# Antibody variants against a mycobacterial DUF3562 protein

The target was a DUF3562 domain-containing protein from Mycobacteriaceae.

Target sequence: MAAKTEEQVFTEIETRLTAKFADLPPARVTTVIDGARQQFAGSPIRDFVPLLVERRAEQELARLLADDAAR

Starting antibody Fv, numbered sequentially along each chain: VH: EVQLVQSGAEVKKPGSSVKVSCKASGGSFSRHLISWVRQAPGQGLEWMGVINLRHAILNYAQKFQGRVTITADESTSTAYMELSSLRSEDTAVYYCARDLPDATQIGFLYWGQGTLVTVSS VL: NFMLTQPHSVSESPGKTVTISCTRSSGDITSNSVQWYQQRPGSAPTTVIYENNKRPSGVPDRFSGSIDSSSNSASLTISGLKTEDEADYYCQSINFSVPDYVFGGGTKLTVL

All structures and outcomes described here were predicted by computation, and none was measured experimentally.

1. The first mutant carried heavy-chain H55Y in CDR-H2, where histidine lay against target P50 and L51 and hydrogen-bonded to E54. Once the edit was introduced, the predicted interaction strengthened. Tyrosine kept these contacts and added packing against target I13 and E54, suggesting that its longer ring system filled the site better while still supplying a polar group. This mutant became the parent sequence.

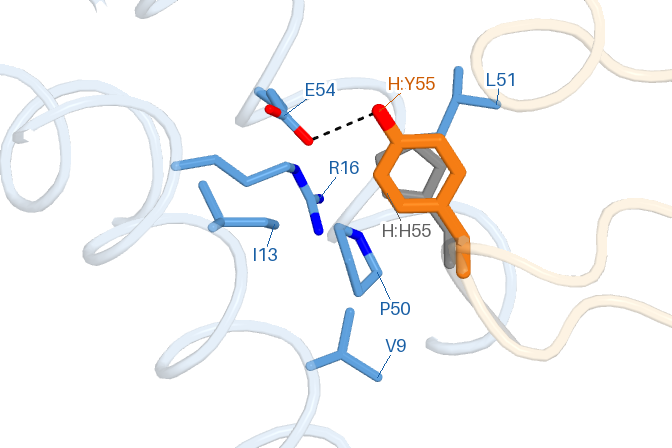
Heavy-chain H55Y, with the old side chain in gray, the new one in orange, and target residues including I13, P50, L51 and E54 in blue. Throughout, dashed lines are the polar contacts of just the one model drawn; the text counts only contacts that most of the models share.

2. Heavy-chain P101W in CDR-H3 was paired with light-chain V98I in CDR-L3. The proline had only grazed target R55, as the valine had target I45. With these edits, the prediction was looser binding. Tryptophan reached target L51 and made a backbone hydrogen bond to R55, while isoleucine found no lasting partner. The salt bridge from heavy-chain D99 to target R55 disappeared, as did the contacts of heavy-chain L33 and Y55 with target F48 and I13, respectively. The bulky ring may have displaced its neighbors.

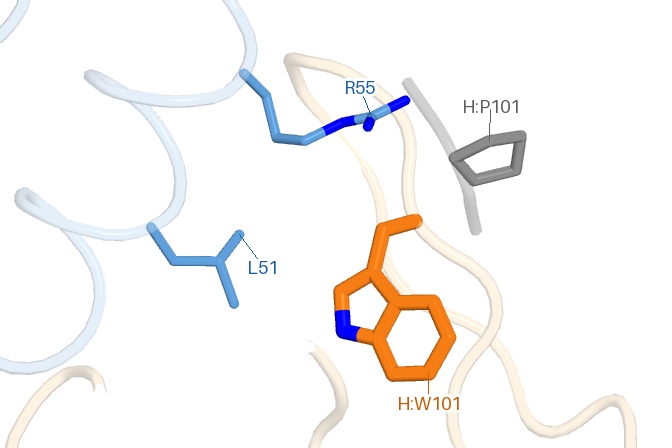
Heavy-chain P101W beside target L51 and R55.

3. Heavy-chain A56R/P101I changed two peripheral residues, a CDR-H2 alanine that brushed target M1 and K4 and the proline near target R55. Placed in the parent sequence, the pair seemed unfavorable to predicted binding. Arginine lay against target K4 and V9 and hydrogen-bonded to the K4 backbone, and isoleucine met L51, but heavy-chain I106 lost target L52. Both mutants lacking the proline fared worse, hinting that it shaped CDR-H3, although neither isolated its effect.

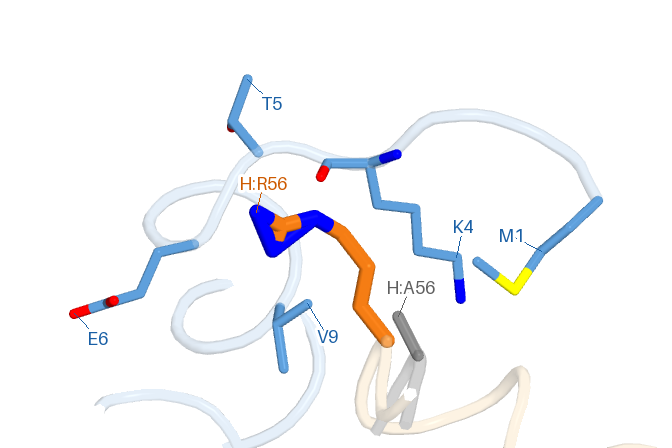
Heavy-chain A56R beside target M1, K4, T5, E6 and V9.

4. Heavy-chain I57V shortened a CDR-H2 side chain that rested on target D47, F48 and L51. Once it was introduced, the modelled interaction weakened greatly. The antibody could no longer be placed reliably on the target, so no new contacts could be read. Valine is only one carbon smaller, which suggested that this largely hydrophobic patch needed the full reach of isoleucine.

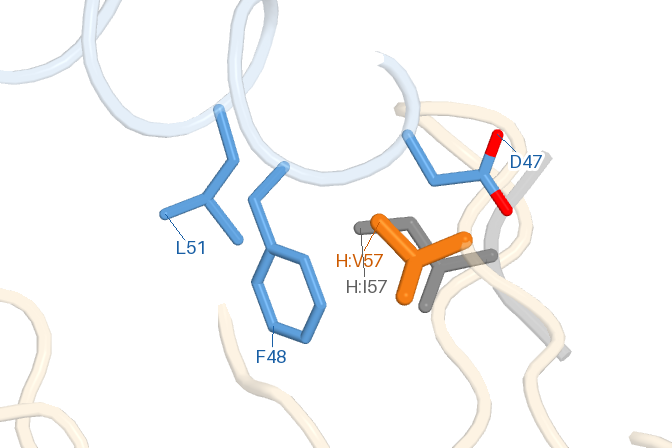
Heavy-chain I57V with target D47, F48 and L51.

5. Heavy-chain Y55W replaced the tyrosine that contacted target I13, P50 and L51 and hydrogen-bonded to E54. What followed was far looser predicted binding, with no dependable structure for the complex. Tryptophan was probably too broad for the site, and its ring nitrogen may have been poorly placed to reach target E54. Aromatic character alone was evidently insufficient.

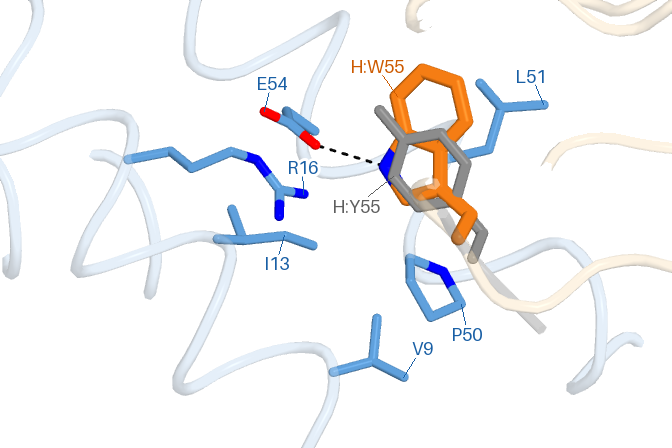
Heavy-chain Y55W among target residues including I13, P50, L51 and E54.

6. Heavy-chain R54I was combined with light-chain F96G. The CDR-H2 arginine had lain against target R16 despite their like charges, and the CDR-L3 phenylalanine had covered target I45 and F48. Together the edits appeared highly unfavorable to computed binding. Isoleucine made a backbone hydrogen bond to target K4, while glycine scarcely reached P44 and I45. Heavy-chain R31 gained a salt bridge to target E54, but heavy-chain L53 lost target M1, and heavy-chain N59 lost its hydrogen bond to target D47. The lost contacts plausibly outweighed any relief of charge repulsion.

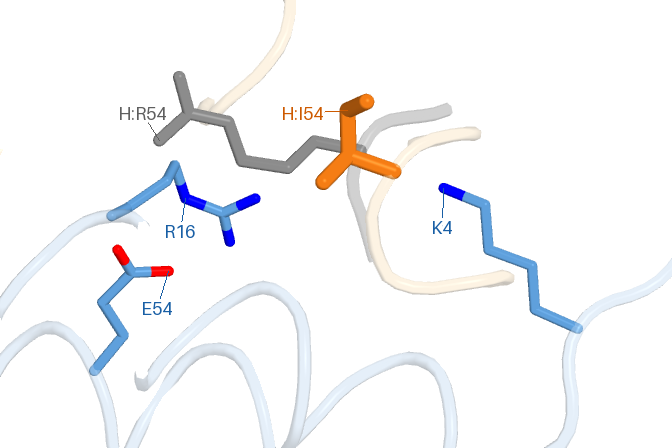
Heavy-chain R54I beside target K4, R16 and E54.

7. Heavy-chain D99N/A103T altered two CDR-H3 residues facing target R55, which the aspartate held in a salt bridge and the alanine touched lightly. With both in place, the predicted interaction weakened sharply, and no trustworthy binding arrangement emerged. Removing the negative charge opposite target R55 was a likely cause, though the branched threonine could also have crowded the loop.

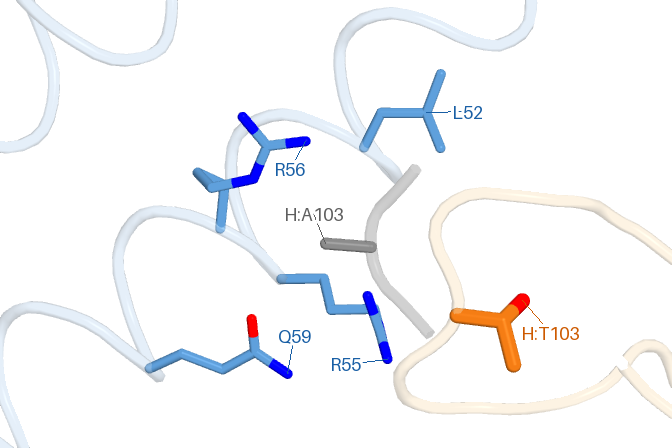
Heavy-chain A103T with target L52, R55, R56 and Q59.

8. Heavy-chain Y55I accompanied light-chain S97Y. The original tyrosine had engaged target I13, P50, L51 and E54, whereas the CDR-L3 serine only skimmed target I45. Introducing the pair gave much looser modelled binding and left the antibody's placement uncertain. Isoleucine has neither a ring nor a side-chain donor for target E54, which may explain the result, although the light-chain edit could have contributed.

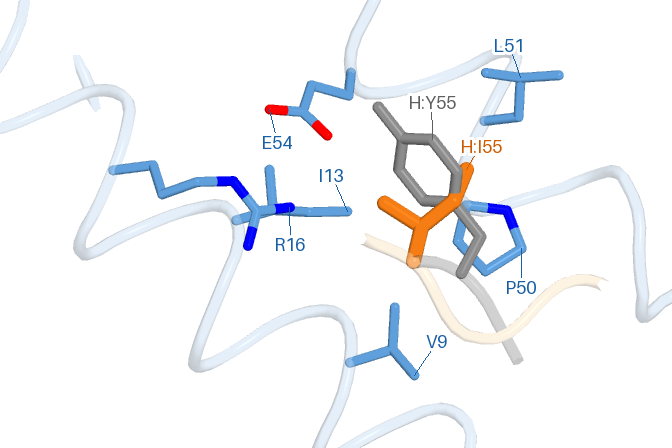
Heavy-chain Y55I among target residues including I13, P50, L51 and E54.

9. Heavy-chain R31N was made with light-chain N95L. The CDR-H1 arginine had formed a salt bridge with target E58 while lying near the positive K20, and the CDR-L3 asparagine had no persistent target contact. In the parent sequence, these edits seemed unfavorable to predicted binding. Heavy-chain N31 made a backbone hydrogen bond to target R55, and the leucine stayed unengaged. The salt bridge was probably worth more than any repulsion from target K20, though an indirect light-chain effect remained possible.

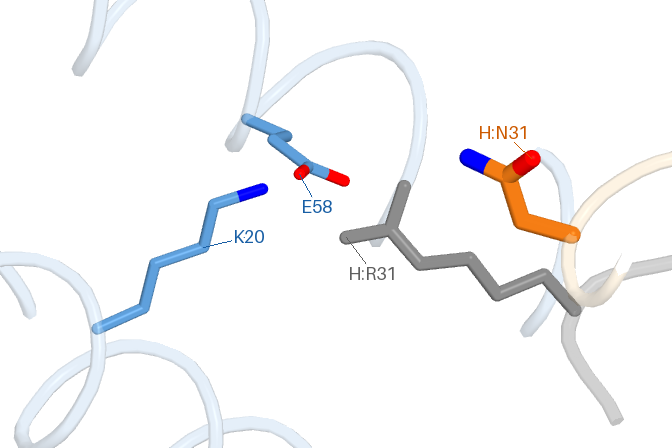
Heavy-chain R31N beside target K20 and E58.

10. Light-chain F96S, made alone, replaced the ring that lay over target I45 and F48. Once it was introduced, the computed interaction weakened. Serine contacted target P44 and I45 but did not reach F48. A small polar side chain apparently covered this nonpolar surface less well, in keeping with the earlier mutant that had glycine here.

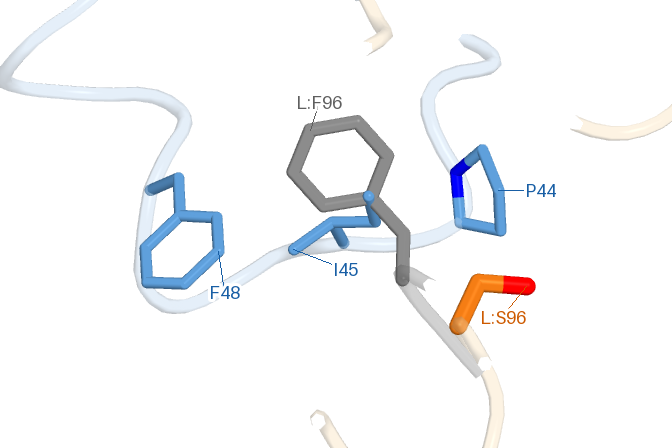
Light-chain F96S beside target P44, I45 and F48.

11. Heavy-chain A103S was joined by light-chain I94F. The alanine had made slight contact with target R55, and the CDR-L3 isoleucine had rested against target F48. The prediction for this pair was tighter binding. Phenylalanine retained target F48, heavy-chain S103 and R31 gained backbone hydrogen bonds to target R55, and heavy-chain R54 gained one to target K4. Against this, heavy-chain I106 drew back from target L52, light-chain F96 left target F48, and heavy-chain D102 approached the like-charged target E58. The interface may have settled into a better overall fit, for which neither edit alone could be credited. Both entered the parent sequence.

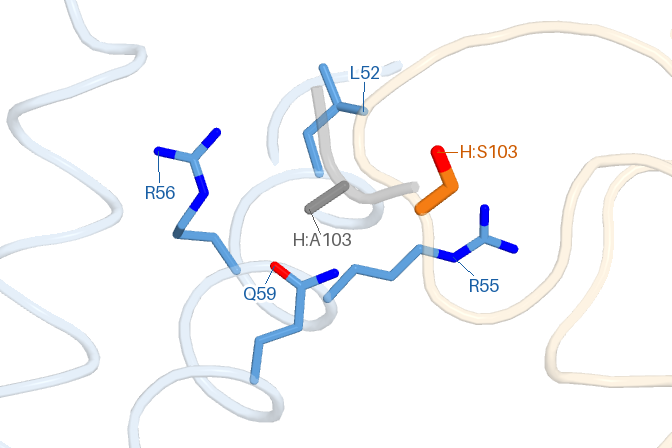
Heavy-chain A103S with target L52, R55, R56 and Q59.

12. Heavy-chain I57H was paired with light-chain P99K. The isoleucine had contacted target D47, F48 and L51, and the CDR-L3 proline also lay against target F48. The combination appeared strongly unfavorable to modelled binding, and no reliable complex was obtained. Both edits put polar groups beside target F48, where burying them would probably be costly. The result agreed with the sensitivity of heavy-chain I57 to valine, without separating the two edits.

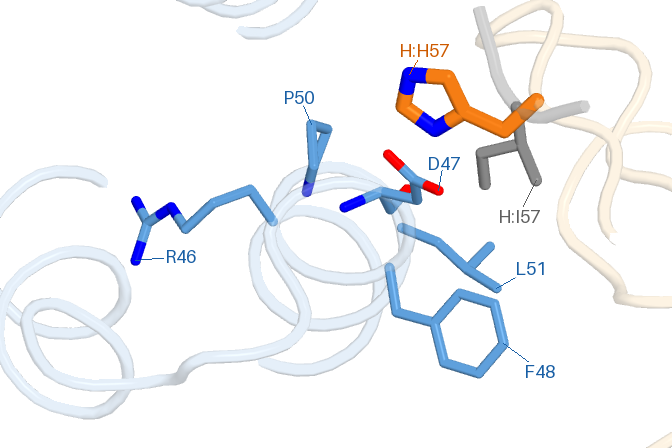
Heavy-chain I57H with target R46, D47, F48, P50 and L51.

13. Light-chain V98M exchanged a valine at the edge of the interface, in glancing contact with target I45. After the edit, the predicted interaction persisted essentially unaltered. Methionine made no stable contact with the target, so this position probably contributed little. The parent sequence kept its valine.

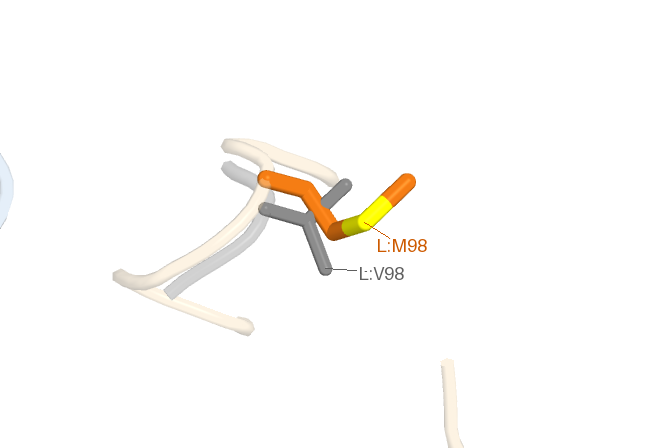
Light-chain V98M, with no target residue near enough to be drawn.

14. Heavy-chain T104E/I106F changed two CDR-H3 residues. Threonine had lain against target F40, R55 and R56 and hydrogen-bonded to R56, while isoleucine only brushed F48 and L52. Introducing the pair gave tighter predicted binding. Glutamate formed a salt bridge with target R56 and lay along it and L52, and phenylalanine settled onto F48 and L52. Heavy-chain N59 gained contact with target F48 as heavy-chain L33 lost it. Heavy-chain I57 also left target D47, and heavy-chain D102 lost a backbone hydrogen bond to target Q59. Charge pairing and fuller hydrophobic coverage were both plausible contributors, and both edits were carried forward.

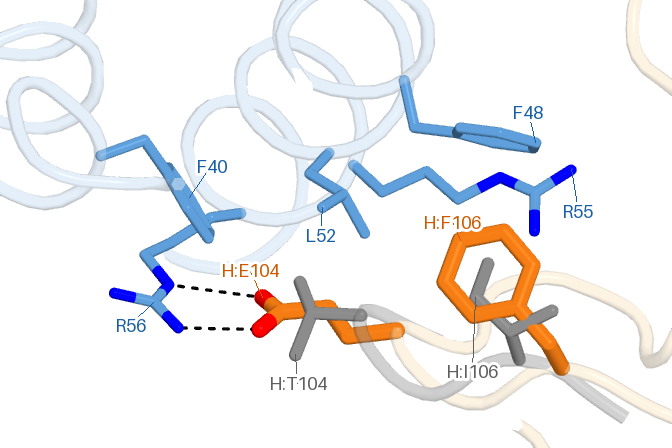
Heavy-chain T104E/I106F with target F40, F48, L52, R55 and R56.

15. Heavy-chain R31P/Y55Q replaced the arginine that paired with target E58 and made a backbone hydrogen bond to R55, along with the tyrosine seated among target I13, P50, L51 and E54. These edits seemed very unfavorable to computed binding. Proline kept only a faint contact with target R55, while glutamine preserved P50, L51 and the E54 hydrogen bond but missed I13. Among other shifts, heavy-chain L53 and A56 met target M1 and K4, respectively, and heavy-chain N59 left target F48. Losing the salt bridge, the aromatic packing or both probably accounted for the decline.

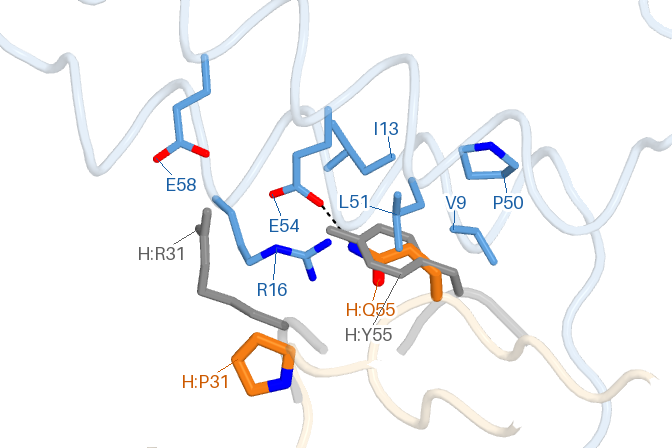
Heavy-chain R31P/Y55Q among target residues including I13, P50, L51, E54 and E58.

16. Heavy-chain Y55I was combined with light-chain V98F, changing the same tyrosine and the valine that grazed target I45. Once they were introduced, the predicted interaction weakened greatly. Isoleucine contacted target V9, P50 and L51 but neither I13 nor E54, and phenylalanine found no steady partner. Heavy-chain R54 gained a salt bridge to target E54, while heavy-chain N59 lost target F48. Since light-chain position 98 had tolerated methionine, loss of the tyrosine's ring and hydrogen bond was the likelier cause.

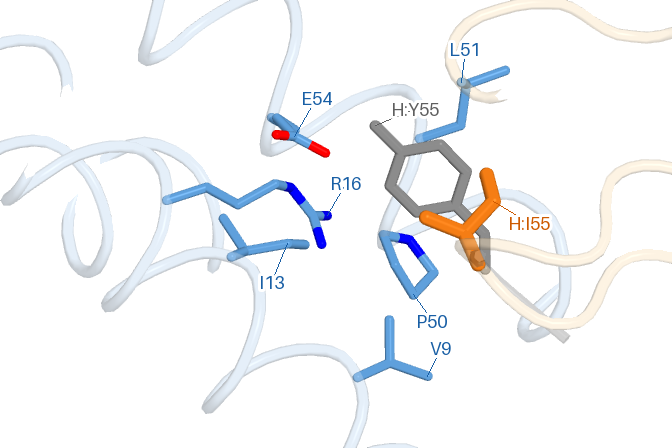
Heavy-chain Y55I with target V9, I13, R16, P50, L51 and E54.

The best design overall was mutant 14, which carried heavy-chain H55Y/A103S/T104E/I106F and light-chain I94F. It was predicted to bind far better than the starting antibody, and its interface was modelled with confidence.

Final sequences: VH: EVQLVQSGAEVKKPGSSVKVSCKASGGSFSRHLISWVRQAPGQGLEWMGVINLRYAILNYAQKFQGRVTITADESTSTAYMELSSLRSEDTAVYYCARDLPDSEQFGFLYWGQGTLVTVSS VL: NFMLTQPHSVSESPGKTVTISCTRSSGDITSNSVQWYQQRPGSAPTTVIYENNKRPSGVPDRFSGSIDSSSNSASLTISGLKTEDEADYYCQSFNFSVPDYVFGGGTKLTVL

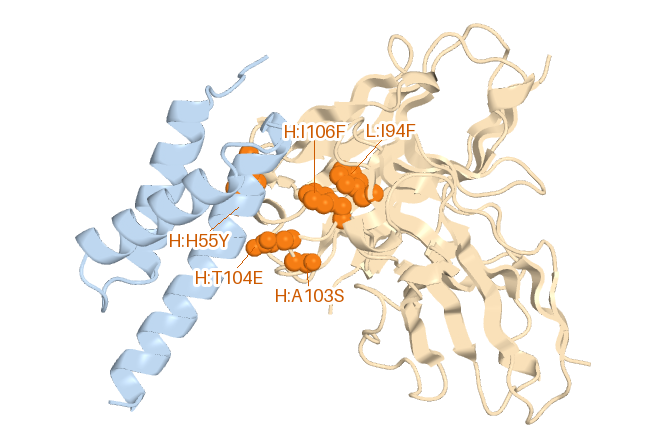
The whole final complex, with the target in pale blue, the antibody in pale orange, and side chains that differ from the start as orange spheres.

The predictions favored a binder that closely covered the hydrophobic surface formed by target F48, L51 and L52. Heavy-chain L33, I57 and F106 and light-chain F94, F96 and P99 supplied this cover with aliphatic and aromatic side chains. The clearest single-edit evidence concerned heavy-chain position 57, where isoleucine was far better than valine, and heavy-chain position 55, where tyrosine surpassed both histidine and tryptophan. Tyrosine apparently suited that site because it could reach target I13 while hydrogen-bonding to E54.

Around this core, the favored designs matched the target's charges, with acidic heavy-chain D99 and E104 opposite target R55 and R56, and basic heavy-chain R31 opposite target E58. Heavy-chain N59 hydrogen-bonded to target D47, and backbone hydrogen bonds, including that of the small heavy-chain S103, further held target R55. These preferences were less certain because they rested on paired edits or on contacts alone.

The predictions argued against shortening heavy-chain I57, replacing heavy-chain Y55, or putting a small residue at light-chain position 96. More tentatively, they disfavored removing salt bridges, exchanging nonpolar residues beside target F48 for polar ones, and substituting bulky residues for heavy-chain P101. New peripheral contacts did not by themselves make a better design, and enlarging light-chain V98 offered no predicted benefit.